Engineer: A phenylalanine on a strand of the target sits among several aromatic side chains of our 75-residue minibinder. The target is the addiction module toxin RelE from the Microgenomates group, possibly just one domain of it.

Target: MEKFKVFVKKSAVKSLRKFPKQIQNKVQQAILKHLTTRPHIADGKHIKKLTDGYRLRVGDYRIFYYIETKKVIVTAIERRTSTTY

Starting binder: SYKKLMSLLEKMEKILKKHGLEDVYQVKITLWAAGQEGDFEEFINNYNFSDKEKKELRSLLKKIIKEYDKFMEEQ

A model of the two together, with the target as the first chain:
Amino acid sequence: MEKFKVFVKKSAVKSLRKFPKQIQNKVQQAILKHLTTRPHIADGKHIKKLTDGYRLRVGDYRIFYYIETKKVIVTAIERRTSTTY
Amino acid sequence: SYKKLMSLLEKMEKILKKHGLEDVYQVKITLWAAGQEGDFEEFINNYNFSDKEKKELRSLLKKIIKEYDKFMEEQ
């Protein structure tokens, strides 16, 4: 079974590096577990289909990506804002 | 540049597999190349690589970074 190749934009890695090391490891493991295997399957828990791509949830963090054939392009990694004014 | 990038990734993976590190995926190498080069240095210094192998791995990562930048500019 062919696996997906995952590529991460440098801007997304810059954001990732600002997070605690534990979070960096969690995100890396989530990418490995979910985005190399079935990145296109919205399971209602981890992956949500968006208008122009997908979003992978990792705790309070979100990984945004799109799929091109067998390539996953991660465009942003963000912490969810829990406070609204 | 995609073919060249994948060829370089395979070369690095071959060295890592020789040491039984088959769980080091393209994802890990990609993240090192995209901005986690410090994590790469910790990895090769904390594992059982010879000085010659460390030099080869560092050289490969530099080449991978160059090709990665070219590839990602096309996306």

Analyst: That is target Phe7, which meets binder Tyr2, Thr30, Tyr68, Phe71 and Met72. All structures and binding effects here are computed predictions rather than laboratory measurements.

Engineer: Take D69Y, in the binder's fourth helix. Asp69 forms a salt bridge with target Lys10. What happens?

Analyst: Computed binding goes down sharply. Tyr69 only grazes Lys10, and binder Lys28 loses its contact with target Gln28. The bridge is gone, but the trouble may be fitting a bulky ring here.

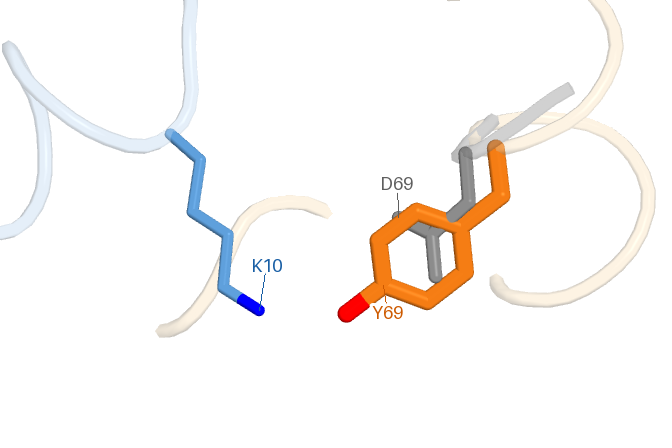
D69Y beside target Lys10, with the old side chain gray, the new one orange and target residues blue. Only one of the repeated predictions is pictured each time, with dashes for its possible hydrogen bonds; only those that persist from model to model count as bonds in the text.

Engineer: What about L31F? Leu31, in the second helix, rests against target Val8 and Gln28.

Analyst: This variant is a better predicted binder and becomes the running best. Phe31 keeps both contacts and adds target Val13, Leu16 and Ile31, probably filling the hydrophobic space between strand and helices more completely. Binder Gln36 also gains a hydrogen bond to target Gln28, while a few packing contacts elsewhere lapse.

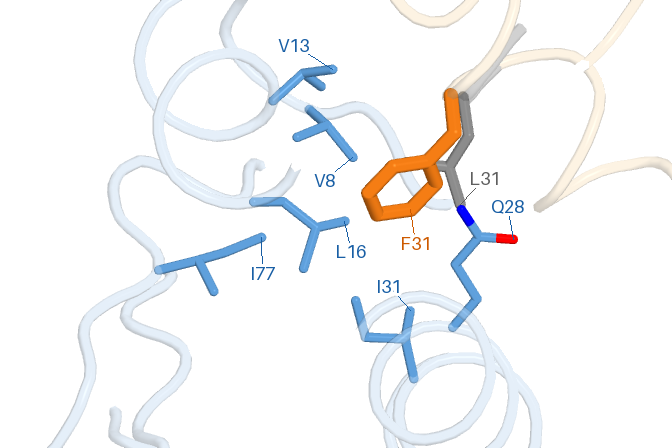
L31F among target Val8, Val13, Leu16, Gln28, Ile31 and Ile77.

Engineer: And F71E? Binder Phe71, in the fourth helix, lies against target Phe7 and Lys71.

Analyst: It is less likely to bind, by the model. Glu71 makes a salt bridge with target Lys71 but leaves Phe7. The charge pair apparently cannot repay the loss of aromatic packing.

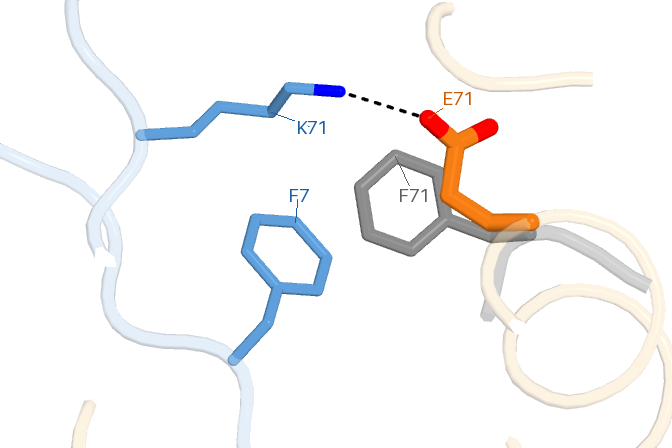
F71E with target Phe7 and Lys71.

Engineer: E42I changes a third-helix glutamate that pairs with target Lys21 in the running best.

Analyst: Computed binding stays about level, so the edit is left out. Ile42 finds no lasting partner on the target, which suggests the bridge adds little, as is common where water competes for charges.

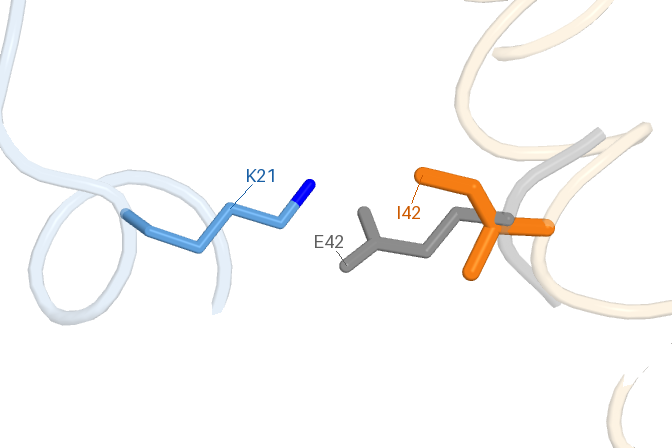
E42I near target Lys21.

Engineer: How does K11Q fare? Lys11, in the first helix, has no stable contact with the target.

Analyst: It is about as likely to bind, by the model. Gln11 also stays clear of the target, so the lost charge probably lies too far away to matter.

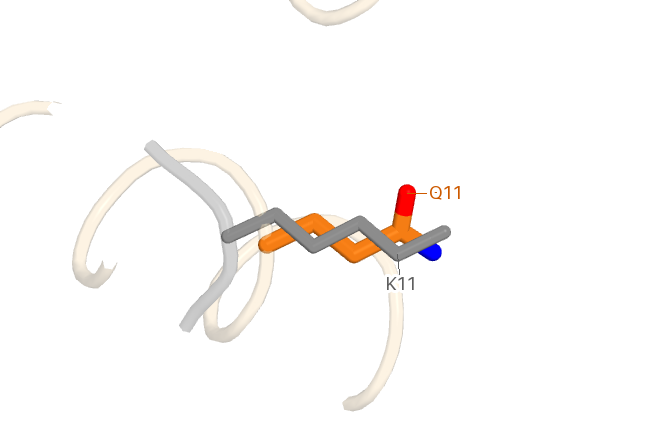
K11Q, with no target residue close enough to draw.

Engineer: V24A shortens a binder loop residue that leans on target Leu32.

Analyst: Predicted binding is essentially unchanged. Ala24 still reaches Leu32, so valine's extra methyl groups appear dispensable.

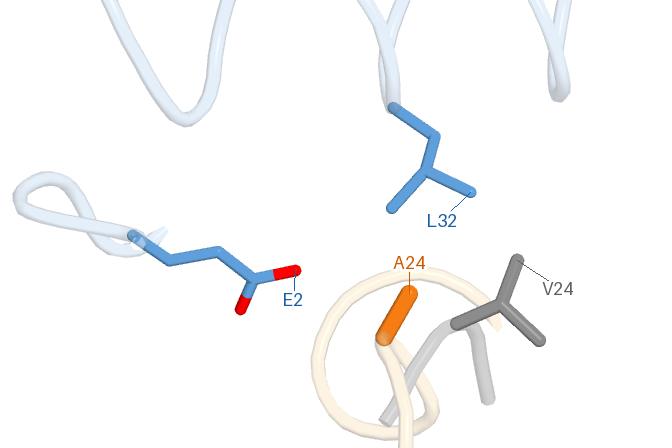
V24A with target Glu2 and Leu32.

Engineer: What does F71I do, replacing the ring that touches target Phe7 and Lys71?

Analyst: It makes a far poorer predicted binder. Ile71 holds on to Phe7 but loses Lys71, and new contacts from binder Met72 to target Phe7 and binder Gln75 to target Ile73 do not compensate. Hydrophobicity alone seems insufficient without the ring's reach and flat face.

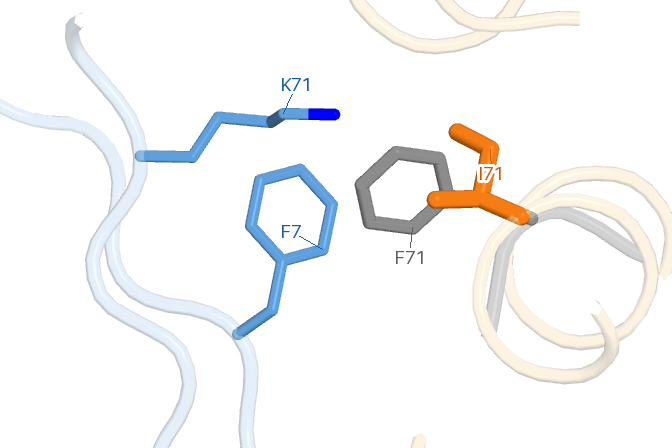
F71I with target Phe7 and Lys71.

Engineer: D69E lengthens the acidic side chain paired with target Lys10. What follows?

Analyst: Computed binding goes down. Glu69 still forms the salt bridge, so the contacts do not explain the drop. A longer, more flexible side chain may be costlier to hold in place.

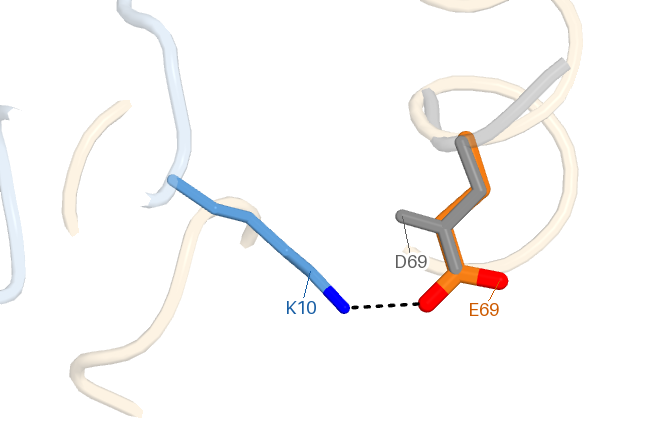
D69E beside target Lys10.

Engineer: F31I replaces the ring that meets target Val8, Val13, Leu16, Gln28 and Ile31.

Analyst: By the model, that variant is less likely to bind. The new isoleucine retains only Gln28, and binder Gln36 loses its contacts with target Arg17, Gln24 and Gln28. A short, branched side chain probably cannot span this patch, and Phe31 stays.

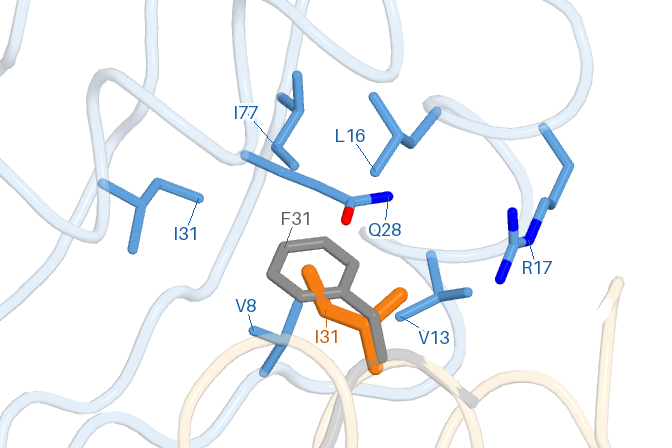
F31I among target Val8, Val13, Leu16, Arg17, Gln28, Ile31 and Ile77.

Engineer: And Q75Y? Gln75, at the binder's end, just brushes target Tyr66, Glu68, Lys71 and Ile73.

Analyst: Computed binding hardly moves, and the edit is not kept. Tyr75 settles against target Tyr66, Glu68 and Ile73, with a hydrogen bond to Glu68 and a backbone hydrogen bond to target Lys9. Perhaps the cost of ordering a loose chain end cancels these gains.

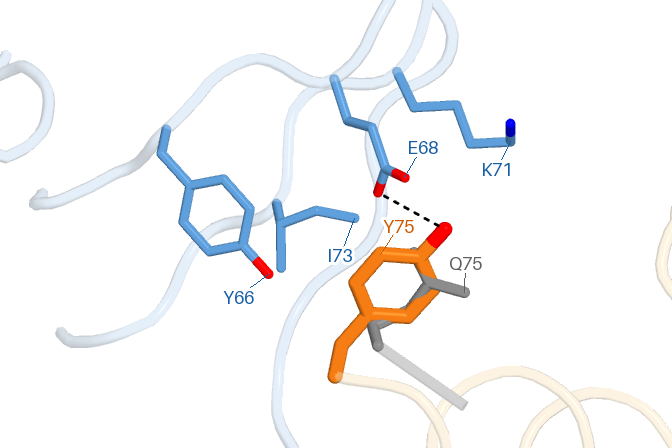
Q75Y with target Tyr66, Glu68, Lys71 and Ile73.

Engineer: Q36M sits in the loop after the second helix. Gln36 touches target Arg17 and hydrogen-bonds to target Gln24 and Gln28.

Analyst: Computed binding goes up, and L31F+Q36M is the running best. Met36 gives up both hydrogen bonds, keeps Arg17 and reaches target Val13, while binder Gln75 gains a backbone hydrogen bond to target Tyr66. Methionine likely extends the nonpolar cluster around binder Phe31, and it is cheaper than an amide to take out of water.

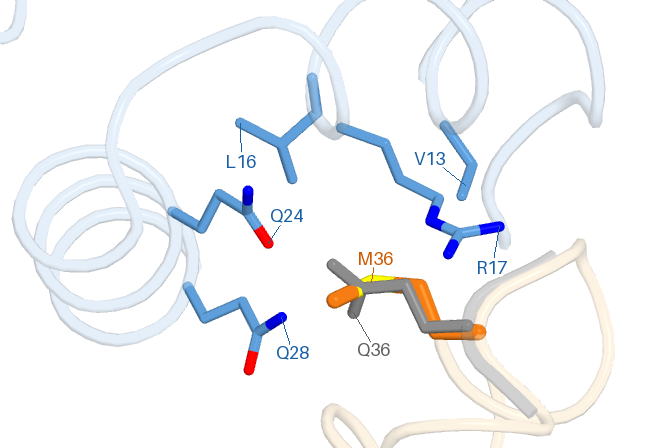
Q36M with target Val13, Leu16, Arg17, Gln24 and Gln28.

Engineer: What of Q26F? Gln26, in the second helix, lies along target Lys5 and hydrogen-bonds to the backbone of target Val6.

Analyst: The variant is neither a better nor a poorer predicted binder. Phe26 keeps Lys5 and exchanges the hydrogen bond for contact with target Phe7, apparently an even trade. Gln26 stays.

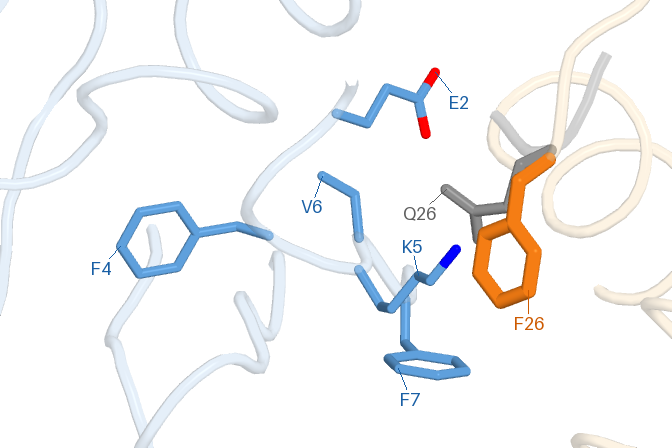
Q26F with target Glu2, Phe4, Lys5, Val6 and Phe7.

Engineer: K28A trims a second-helix lysine that now only skims target Gln28.

Analyst: Computed binding holds steady. Ala28 has no persistent target contact, which suggests the lysine's light touch contributes little.

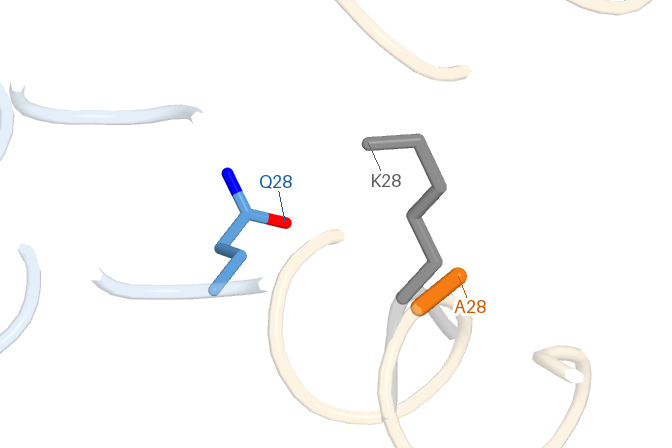
K28A near target Gln28.

Engineer: How about F71I on this running best, where the ring contacts target Phe7, Lys71 and Ile73?

Analyst: It is a poorer predicted binder. Ile71 reaches only Phe7, and among other shifts, binder Gln75 loses its bond to target Tyr66. The ring seems to span neighbouring target strands in a way isoleucine cannot.

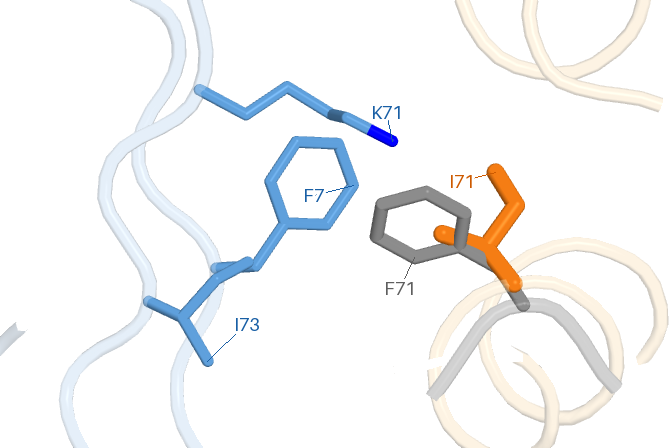
F71I with target Phe7, Lys71 and Ile73.

Engineer: D69S puts serine in place of the aspartate bridging to target Lys10.

Analyst: The model finds it about as likely to bind, and Asp69 remains. Ser69 makes no lasting target contact, so the bridge looks dispensable. With tyrosine and glutamate both lowering predicted binding, size probably matters more than charge here.

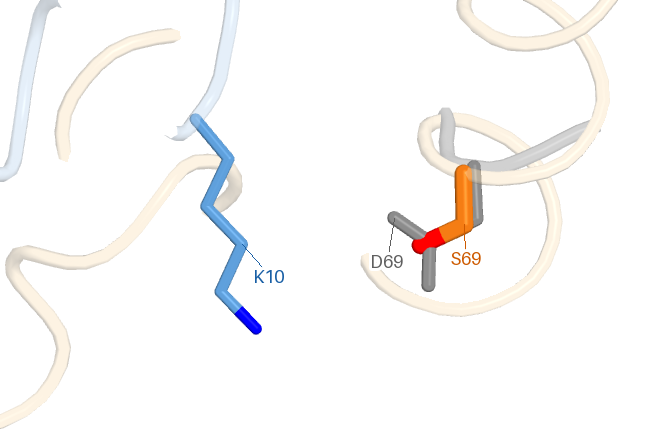
D69S beside target Lys10.

Engineer: V24G removes the side chain of the loop valine, which now only grazes target Leu32.

Analyst: It is more likely to bind, by the model, so V24G joins the running best. Gly24 still just brushes Leu32, and binder Val27 loses its contact with that residue, so the contacts offer no explanation. Since alanine makes no difference, glycine may allow a backbone shape that suits the loop.

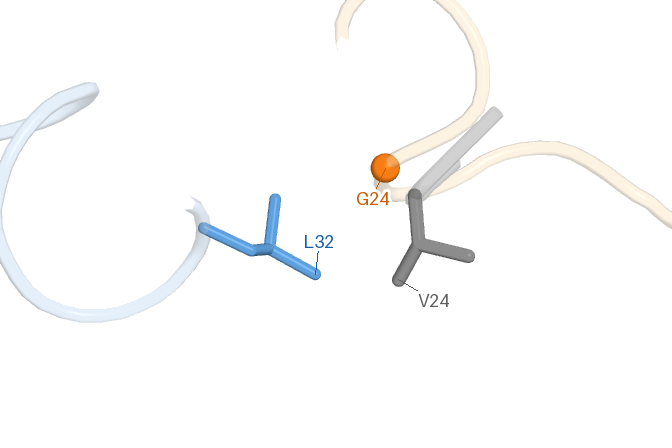
V24G near target Leu32.

Engineer: And Q26F with that glycine nearby? Gln26 still meets target Lys5 and the backbone of target Val6.

Analyst: Computed binding is about the same, and the edit is not carried forward. Phe26 lies against target Lys5 and Phe7, and binder Ala34 gains target Val8. Binder Val27 and Thr30 lose their hold on target Val6, and Thr30 also leaves Phe7, so gains and losses plausibly cancel.

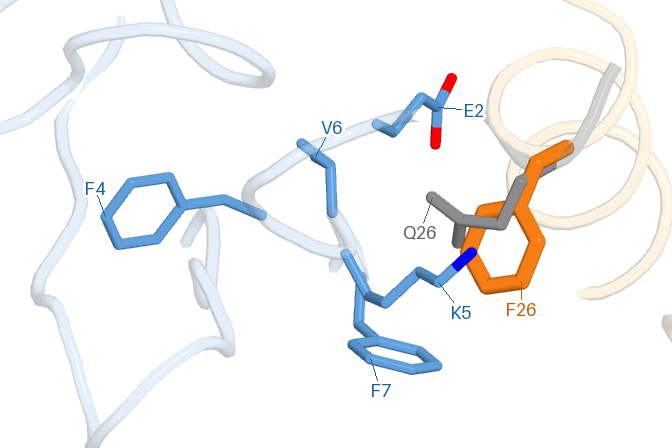
Q26F with target Glu2, Phe4, Lys5, Val6 and Phe7.

Engineer: E42D shortens the third-helix glutamate, which has no stable target partner in this running best.

Analyst: Predicted binding shows no real change. Asp42 has no partner either, consistent with a position peripheral to the interface.

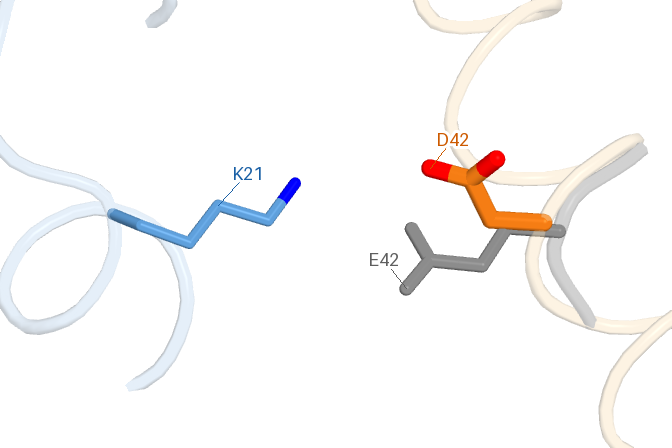
E42D near target Lys21.

Engineer: Which design comes out best overall?

Analyst: V24G+L31F+Q36M, a far better predicted binder than the start, with a confidently modelled interface.

Its sequence: SYKKLMSLLEKMEKILKKHGLEDGYQVKITFWAAGMEGDFEEFINNYNFSDKEKKELRSLLKKIIKEYDKFMEEQ

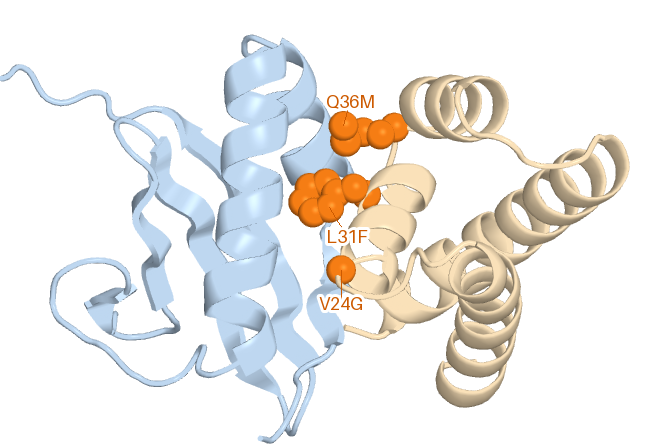
The whole final complex, with the target pale blue, the binder pale orange and side chains that differ from the start as orange spheres.

Engineer: So what does this target want from a binder?

Analyst: The predictions favor nonpolar cover over two patches. One takes an aromatic ring at binder position 31, against target Val8, Val13, Leu16 and Ile31, with methionine at 36 reaching target Val13 and Arg17. The other takes phenylalanine at binder position 71, across target Phe7, Lys71 and Ile73. Binder Tyr2, Thr30 and Tyr68 also surround Phe7, the latter two hydrogen-bonding to the target strand's backbone, though no edit tests them.

The predictions also favor glycine at binder position 24 and a small residue, aspartate or serine, at 69. They argue against isoleucine at 31, isoleucine or glutamate at 71, and tyrosine or glutamate at 69. Above all, avoid trading either phenylalanine for a smaller hydrophobic residue, or Phe71 for a salt bridge.